The target was a DUF1311 domain-containing protein from Erythrobacteraceae.

Target sequence: MTILTSSLLMIAAAGSPSAACADPTTQADMNRCAGLDYEAADAELNRQWRITNDYMKAADASSRGMRGRTYAAVLLDAQRAWLKYRDTHCVSAGYQARGGSMQPMLVSMCRTRLTQERIEQLKQLTREGG

Starting antibody Fv, numbered sequentially along each chain: VH: QVQLQQSGPGLVKPSGTLSLTCAVSGASPGYYDILSWVRQSPGRGLEWIGGILQGGYTPYSPSLKSRVTMSVDQPKNQFSLHLTSVTAADTAVYYCARGSMSSGYWGQGTLVTVSS VL: DIQLTQSPSSLSVSVGDRVTITCRASQAIKNDLAWYQQKPGKAPKLLLYAISNLASGVPSRFSGSGSGTDFTLTISSLQPEDFATYYCQHFEIFEFFGGGTKVEIK

Here is the predicted structure of the unmutated complex.
Amino acid sequence: MTILTSSLLMIAAAGSPSAACADPTTQADMNRCAGLDYEAADAELNRQWRITNDYMKAADASSRGMRGRTYAAVLLDAQRAWLKYRDTHCVSAGYQARGGSMQPMLVSMCRTRLTQERIEQLKQLTREGG
Amino acid sequence: QVQLQQSGPGLVKPSGTLSLTCAVSGASPGYYDILSWVRQSPGRGLEWIGGILQGGYTPYSPSLKSRVTMSVDQPKNQFSLHLTSVTAADTAVYYCARGSMSSGYWGQGTLVTVSS
Amino acid sequence: DIQLTQSPSSLSVSVGDRVTITCRASQAIKNDLAWYQQKPGKAPKLLLYAISNLASGVPSRFSGSGSGTDFTLTISSLQPEDFATYYCQHFEIFEFFGGGTKVEIK
Repeated sequence: MTILTSSLLMIAAAGSPSAACADPTTQADMNRCAGLDYEAADAELNRQWRITNDYMKAADASSRGMRGRTYAAVLLDAQRAWLKYRDTHCVSAGYQARGGSMQPMLVSMCRTRLTQERIEQLKQLTREGG
Repeated sequence: QVQLQQSGPGLVKPSGTLSLTCAVSGASPGYYDILSWVRQSPGRGLEWIGGILQGGYTPYSPSLKSRVTMSVDQPKNQFSLHLTSVTAADTAVYYCARGSMSSGYWGQGTLVTVSS
Repeated sequence: DIQLTQSPSSLSVSVGDRVTITCRASQAIKNDLAWYQQKPGKAPKLLLYAISNLASGVPSRFSGSGSGTDFTLTISSLQPEDFATYYCQHFEIFEFFGGGTKVEIK
């Protein structure tokens, strides 16, 4: 994820690889499909980030005069720390198959799981709670 | 100590369903351990049936894929094999296993005989 | 599908012999190659993983080597407890076993 950039899903002109991902038959297929799952999760994270960041900027506009760091500033710090955690931790998760053909799949699966969890956390920050 | 304990009937009628359960005790599976079923008929080698990788991937052997399902019961720390439309060719010792690149733990084996 | 072909299918050998068993993959593989030992009536036991690493409690007379498509298991000096069937395994999300090699007393 790049916090300050939008990512567009580019569909190849020669058709989608989705049929191979419906019934993968090789480790190479599984690696590629796990990578596509991560790309989809990362794109969803970018969309949710914009929603949550805009929510926090609106909260800042409604809280002018409060001392300390802004809602948007603390959110951005958390997101940057989380990104570093995701990318470094998932290298360790991949090392459970270090040197093997499953290693890229394990990295992508880890990144997808953490990204989906982060998406839910960002959604919760925009929900009105008691 | 990781231990795998198998249960299930050892006799199945032709055209019926073979159903086995494997209970895992000791340390919980690693996040990327594979839970597997493997069978061995007399005079034949080991034949992988299928596996479950945490995160939802459930590959099956191409030759058995149309007749196999596997599932996990996480609260009970168990995983199961179901093989439908069995024939005498499915008579074998069935093993459950849990493995990673660096480990392999196997159940005790269950002889399943397909007979009237 | 990756097929594993073991050779020979059986060996008649004596205690003290050097035993070499080969496993050939139908296409190049990485380090995902393991070896199992199985004695009659028992579940297979992991012997070597990632080509050459000994599993816990496995004696140093066992060794593994190879790369690409060709892999070997070597027993430097066969002991009485080593009479067994040996299987190579490709450990990925799709797992495959070789056909086995039976090591018998001469």

Nothing was measured in the lab, so every structure and outcome here comes from a computed prediction.

The first variant had histidine in place of light-chain Glu92 and threonine in place of light-chain Phe94, both in CDR-L3. The glutamate had rested against the target's Gln27 and hydrogen-bonded to its Ser101, while the phenylalanine lay on the loop residues Thr25 and Thr26. Computed binding went down sharply, and the starting design remained the template. The variant had no reliable pose to inspect. Losing an aromatic surface and a polar contact together could have loosened the loop's hold, but neither mutation could be blamed alone.

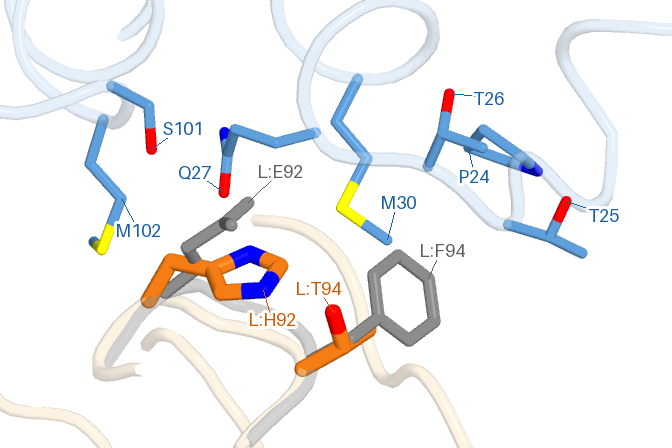
Light-chain Glu92 to histidine and Phe94 to threonine near the target's Thr25, Thr26, Gln27 and Ser101, with old side chains gray, new ones orange and target residues blue. In every panel, a dashed line is a polar contact in that particular model; the text follows the consensus of the predictions, so the two can differ.

Next came threonine in place of light-chain Lys30 and tryptophan in place of light-chain Ile93. The lysine had lain along the target's Gly100 and Ser101. The isoleucine had packed against its Gln27, Met30 and Met105, with a backbone hydrogen bond to Gln27. This pair was predicted to weaken binding greatly and was dropped. No convincing complex formed. An indole may have been too large for the space beside the methionines, though the shorter side chain at position 30 could also have mattered.

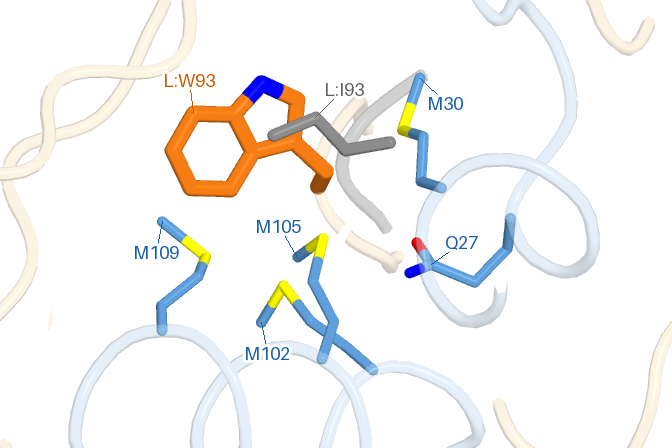
Tryptophan in place of light-chain Ile93, near the target's Gln27, Met30 and Met105.

Another variant combined tryptophan in place of heavy-chain Gly55 with proline in place of light-chain Asp32. The glycine had only grazed the target's Met109, whereas the aspartate sat against its Gly100 and hydrogen-bonded to both the backbone and side chain of Ser101. A large reduction in affinity was expected, so the template stood. The binding mode was left uncertain. Proline cannot supply those hydrogen bonds, and tryptophan may have strained a CDR-H2 turn that suited glycine.

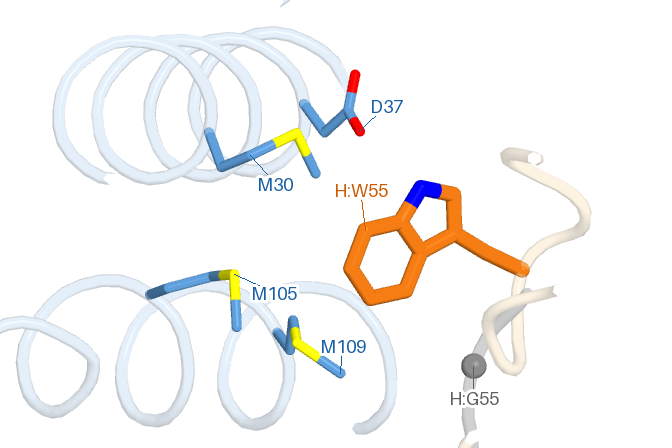
Tryptophan in place of heavy-chain Gly55, with the target's Met30, Asp37, Met105 and Met109.

Tyrosine in place of light-chain Phe91, which had brushed the target's Met102, was then paired with lysine in place of light-chain Glu92, the partner of the target's Gln27 and Ser101. Predicted binding fell far below the template's, and both were discarded. Without a trustworthy pose, the charge reversal and the added hydroxyl were both plausible causes.

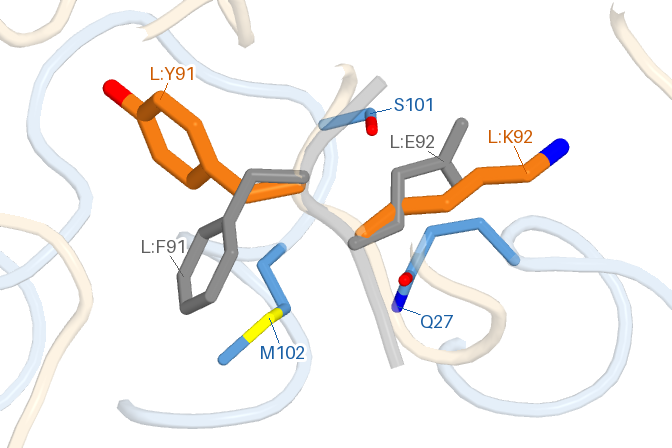
Light-chain Phe91 to tyrosine and Glu92 to lysine, beside the target's Gln27, Ser101 and Met102.

The following variant carried isoleucine in place of heavy-chain Tyr32 and aspartate in place of light-chain Glu92. This CDR-H1 tyrosine had spread across the target's helical residues Ala93, Gln96, Leu106 and Met109, and the glutamate had met its Gln27 and Ser101. The mutations were expected to reduce affinity and were not kept. The aspartate preserved the glutamate's contacts and added the target's Met102, but the isoleucine reached only Leu106. That lost coverage seemed the likelier cause, although the two changes were not separated.

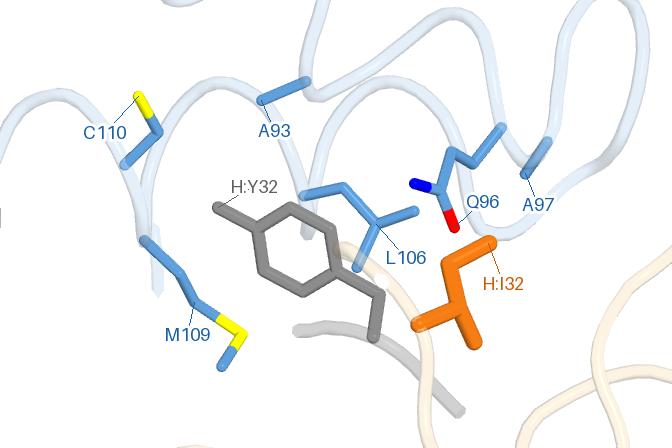
Isoleucine in place of heavy-chain Tyr32, facing the target's Ala93, Gln96, Leu106 and Met109.

Leucine in place of heavy-chain Gly30 altered a CDR-H1 position with no lasting contact to the target. Computed binding went down, and the glycine stayed. The leucine found no partner either, but the pose shifted. Heavy-chain Gln54 and Met101 picked up contacts, while heavy-chain Tyr32 came away from the target's Gln96, Leu106 and Met109. The glycine probably allowed a loop shape that seated the tyrosine.

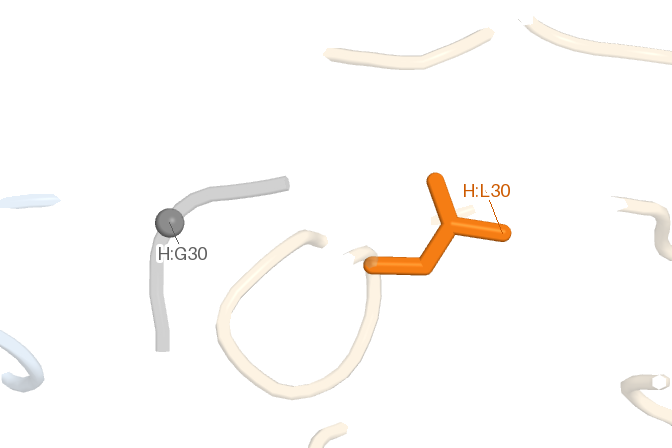
Leucine in place of heavy-chain Gly30, with the old binder laid onto the new pose and no target residue near enough to draw.

Aspartate in place of heavy-chain Tyr32 was tried with threonine in place of light-chain Phe91. These replaced the ring covering the target's Ala93, Gln96, Leu106 and Met109 and the ring at the edge of its Met102. The prediction was for much weaker binding, leaving the template unchanged. No dependable pose emerged. A short carboxylate would be poorly suited to that largely nonpolar patch, and removing the phenylalanine may have added to the cost.

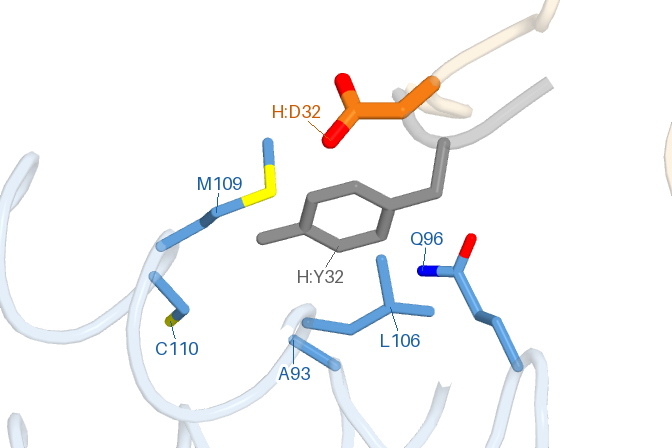
Aspartate in place of heavy-chain Tyr32, laid onto the template's pose near the target's Ala93, Gln96, Leu106 and Met109.

Histidine in place of light-chain Asp32 was tested alone, at the CDR-L1 site that touched the target's Gly100 and hydrogen-bonded to its Ser101. It was expected to reduce affinity severely and was set aside. The complex could not be placed with confidence. Since proline here had also accompanied a steep loss, the target's loop probably favored a compact acceptor that could engage both the serine's backbone and its hydroxyl.

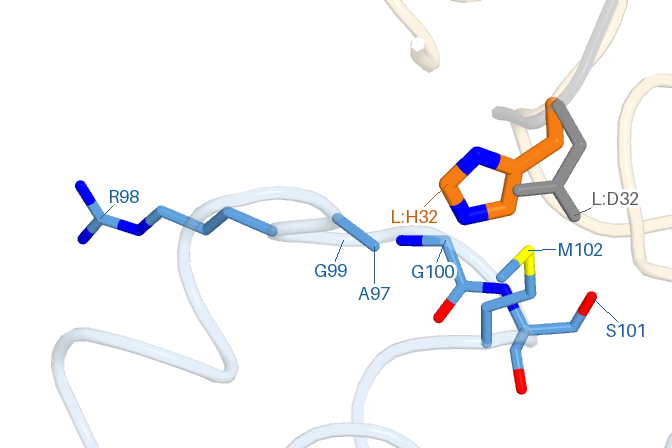
Histidine in place of light-chain Asp32, laid onto the template's pose beside the target's loop from Arg98 to Ser101.

Alanine in place of heavy-chain Pro59 changed a CDR-H2 residue that had made no consistent contact with the target. This was predicted to strengthen binding, and the variant became the template. The alanine itself barely reached the target's Met30. Around it, heavy-chain Tyr57 moved from that methionine to the target's Ala34, and light-chain Phe94 gained contact with Met30. Removing the proline's constraint may have let these neighbors settle better.

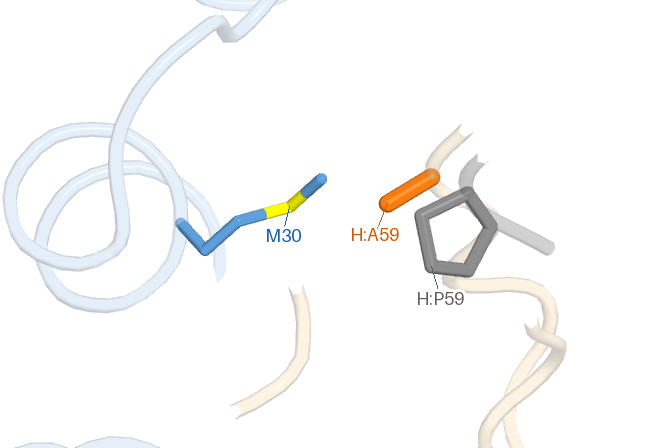
Alanine in place of heavy-chain Pro59, near the target's Met30.

On this template, tryptophan in place of heavy-chain Tyr32 enlarged a ring that now touched the target's Ala93, Gln96, Leu106, Met109 and Cys110. Computed binding went down, so the tyrosine was retained. The tryptophan hydrogen-bonded to Gln96 and still packed against it and Leu106, but lost Ala93, Met109 and Cys110. Taken with the isoleucine and aspartate variants, this suggested that the site favored tyrosine's particular shape over bulk or hydrophobicity alone.

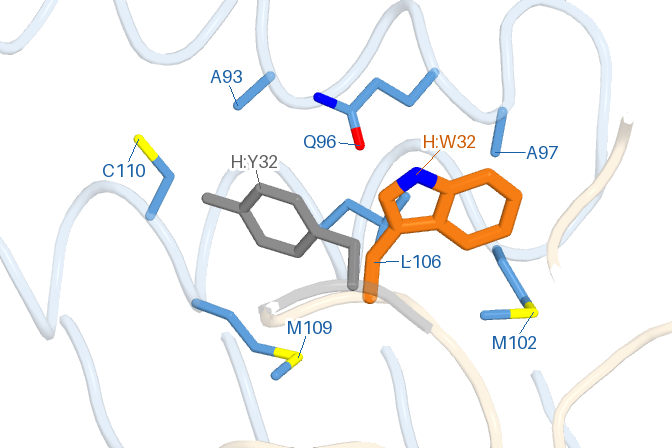
Tryptophan in place of heavy-chain Tyr32, among the target's Ala93, Gln96, Leu106, Met109 and Cys110.

Leucine then went in place of both heavy-chain Tyr57 and light-chain Phe91. The tyrosine had packed against the target's Ala34, Met105 and Met109 and hydrogen-bonded to its Asp37, while the phenylalanine had skimmed its Met102. The combination was predicted to weaken binding and was not carried forward. Heavy-chain Leu57 touched the target's Met30 and Met105 but gave up Ala34, Asp37 and Met109, and light-chain Leu91 made no steady contact. Either mutation could have been responsible. Every variant lacking Phe91 had fared worse, but always alongside another change.

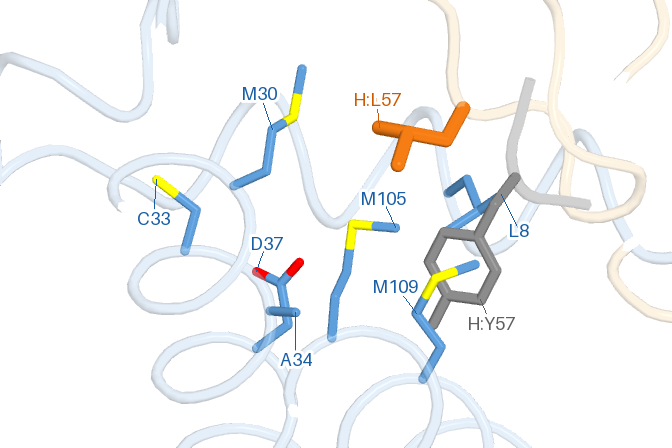
Leucine in place of heavy-chain Tyr57, near the target's Met30, Ala34, Asp37, Met105 and Met109.

The next variant had lysine in place of heavy-chain Gly56 and threonine in place of light-chain Glu92. The glycine had no regular partner, and the glutamate lay against the target's Gln27 and Met102 while hydrogen-bonding to its Ser101. Together they were expected to enhance affinity, and both entered the template. The lysine formed a salt bridge with the target's Asp37. The threonine kept the glutamate's packing but hydrogen-bonded to Gln27 instead of Ser101. Heavy-chain Tyr31 and Gln54 also gained contacts with the target's Met109. The new charge pair and the compact polar side chain could each have helped.

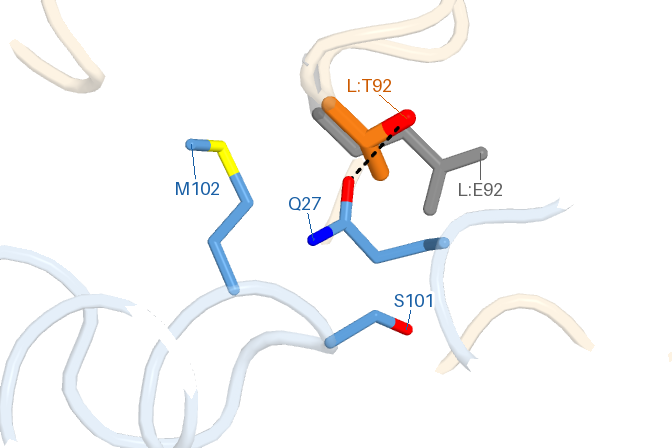
Threonine in place of light-chain Glu92, beside the target's Gln27, Ser101 and Met102.

Leucine in place of heavy-chain Ser103, a CDR-H3 residue with no stable target contact, came with asparagine in place of light-chain Thr92, which had engaged the target's Gln27 and Met102. Computed binding was essentially unchanged, and the template was kept. The leucine likewise stayed clear of the target. The asparagine retained the packing and moved the hydrogen bond from Gln27 back to Ser101, suggesting that a small polar residue could use either partner.

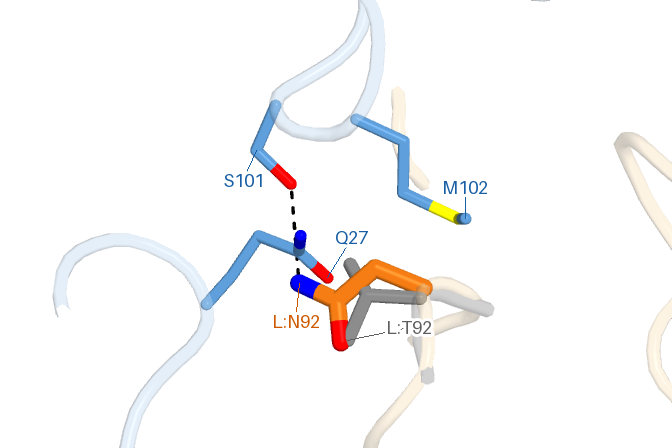
Asparagine in place of light-chain Thr92, with the target's Gln27, Ser101 and Met102.

Valine in place of heavy-chain Tyr57 removed the ring that lay on the target's Ala34, Met105 and Met109, along with its hydrogen bond to Asp37. Computed binding went up, and this variant became the template. The valine packed against the target's Met30, Met105 and Met109. Heavy-chain Tyr31 left the target's Met109 and Arg113 for Ala93 and Gln96, and hydrogen-bonded to His89. A compact branched side chain may have fitted the methionines better and allowed CDR-H1 to resettle. The earlier leucine had missed Met109, but it had also come with another mutation and on a different template.

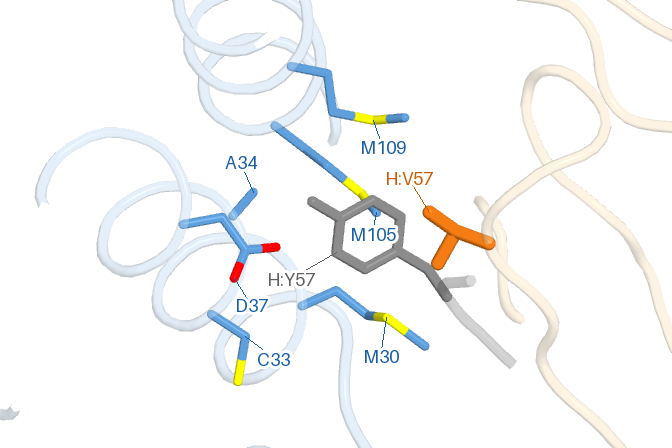
Valine in place of heavy-chain Tyr57, near the target's Met30, Asp37, Met105 and Met109.

That variant was the best overall, with a confidently modelled interface and predicted binding far stronger than at the start. It carried heavy-chain Lys56, Val57 and Ala59, and light-chain Thr92. Its Lys56 no longer showed the salt bridge to the target's Asp37 and lay near the like charge of Arg113, so the lysine's contribution remained uncertain.

Final sequence: VH: QVQLQQSGPGLVKPSGTLSLTCAVSGASPGYYDILSWVRQSPGRGLEWIGGILQGKVTAYSPSLKSRVTMSVDQPKNQFSLHLTSVTAADTAVYYCARGSMSSGYWGQGTLVTVSS VL: DIQLTQSPSSLSVSVGDRVTITCRASQAIKNDLAWYQQKPGKAPKLLLYAISNLASGVPSRFSGSGSGTDFTLTISSLQPEDFATYYCQHFTIFEFFGGGTKVEIK

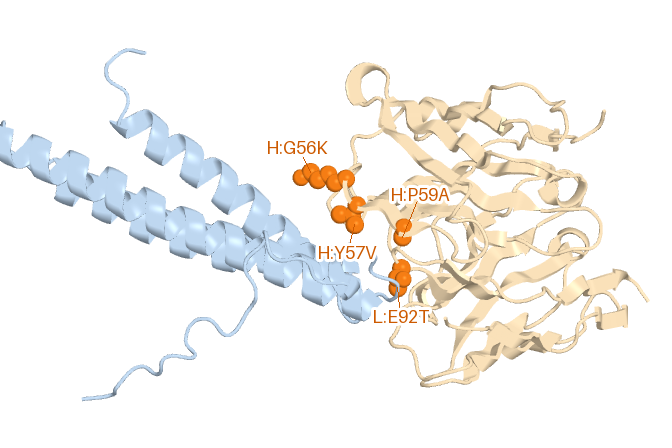
The whole final complex, with the target pale blue, the binder pale orange and the side chains that differ from the start as orange spheres.

Overall, the predictions favored nonpolar side chains of well-matched size against the target's Met30, Met102, Met105, Leu106 and Met109, supplied by heavy-chain Ile34, Leu53 and Val57 and light-chain Ile93. They favored tyrosine at heavy-chain 32, covering the target's Gln96 and Leu106, with Tyr31 beside it reaching His89. The target's loop from Arg98 to Ser101 was best served by small hydrogen-bonding residues, light-chain Asn31 and Asp32. Near the target's Gln27, threonine or asparagine suited light-chain 92, while light-chain Phe94 covered Thr25 and Thr26 and heavy-chain Lys65 paired with Asp23. Away from the main contacts, alanine was preferred to proline at heavy-chain 59.

The clearest things to avoid were leucine at heavy-chain 30, tryptophan at heavy-chain 32 and histidine at light-chain 32, each predicted to weaken binding on its own. The predictions also counted against smaller residues at heavy-chain 32, histidine or lysine at light-chain 92, tryptophan at heavy-chain 55 or light-chain 93, and replacing light-chain Phe91 or Phe94, though those were only tested in pairs.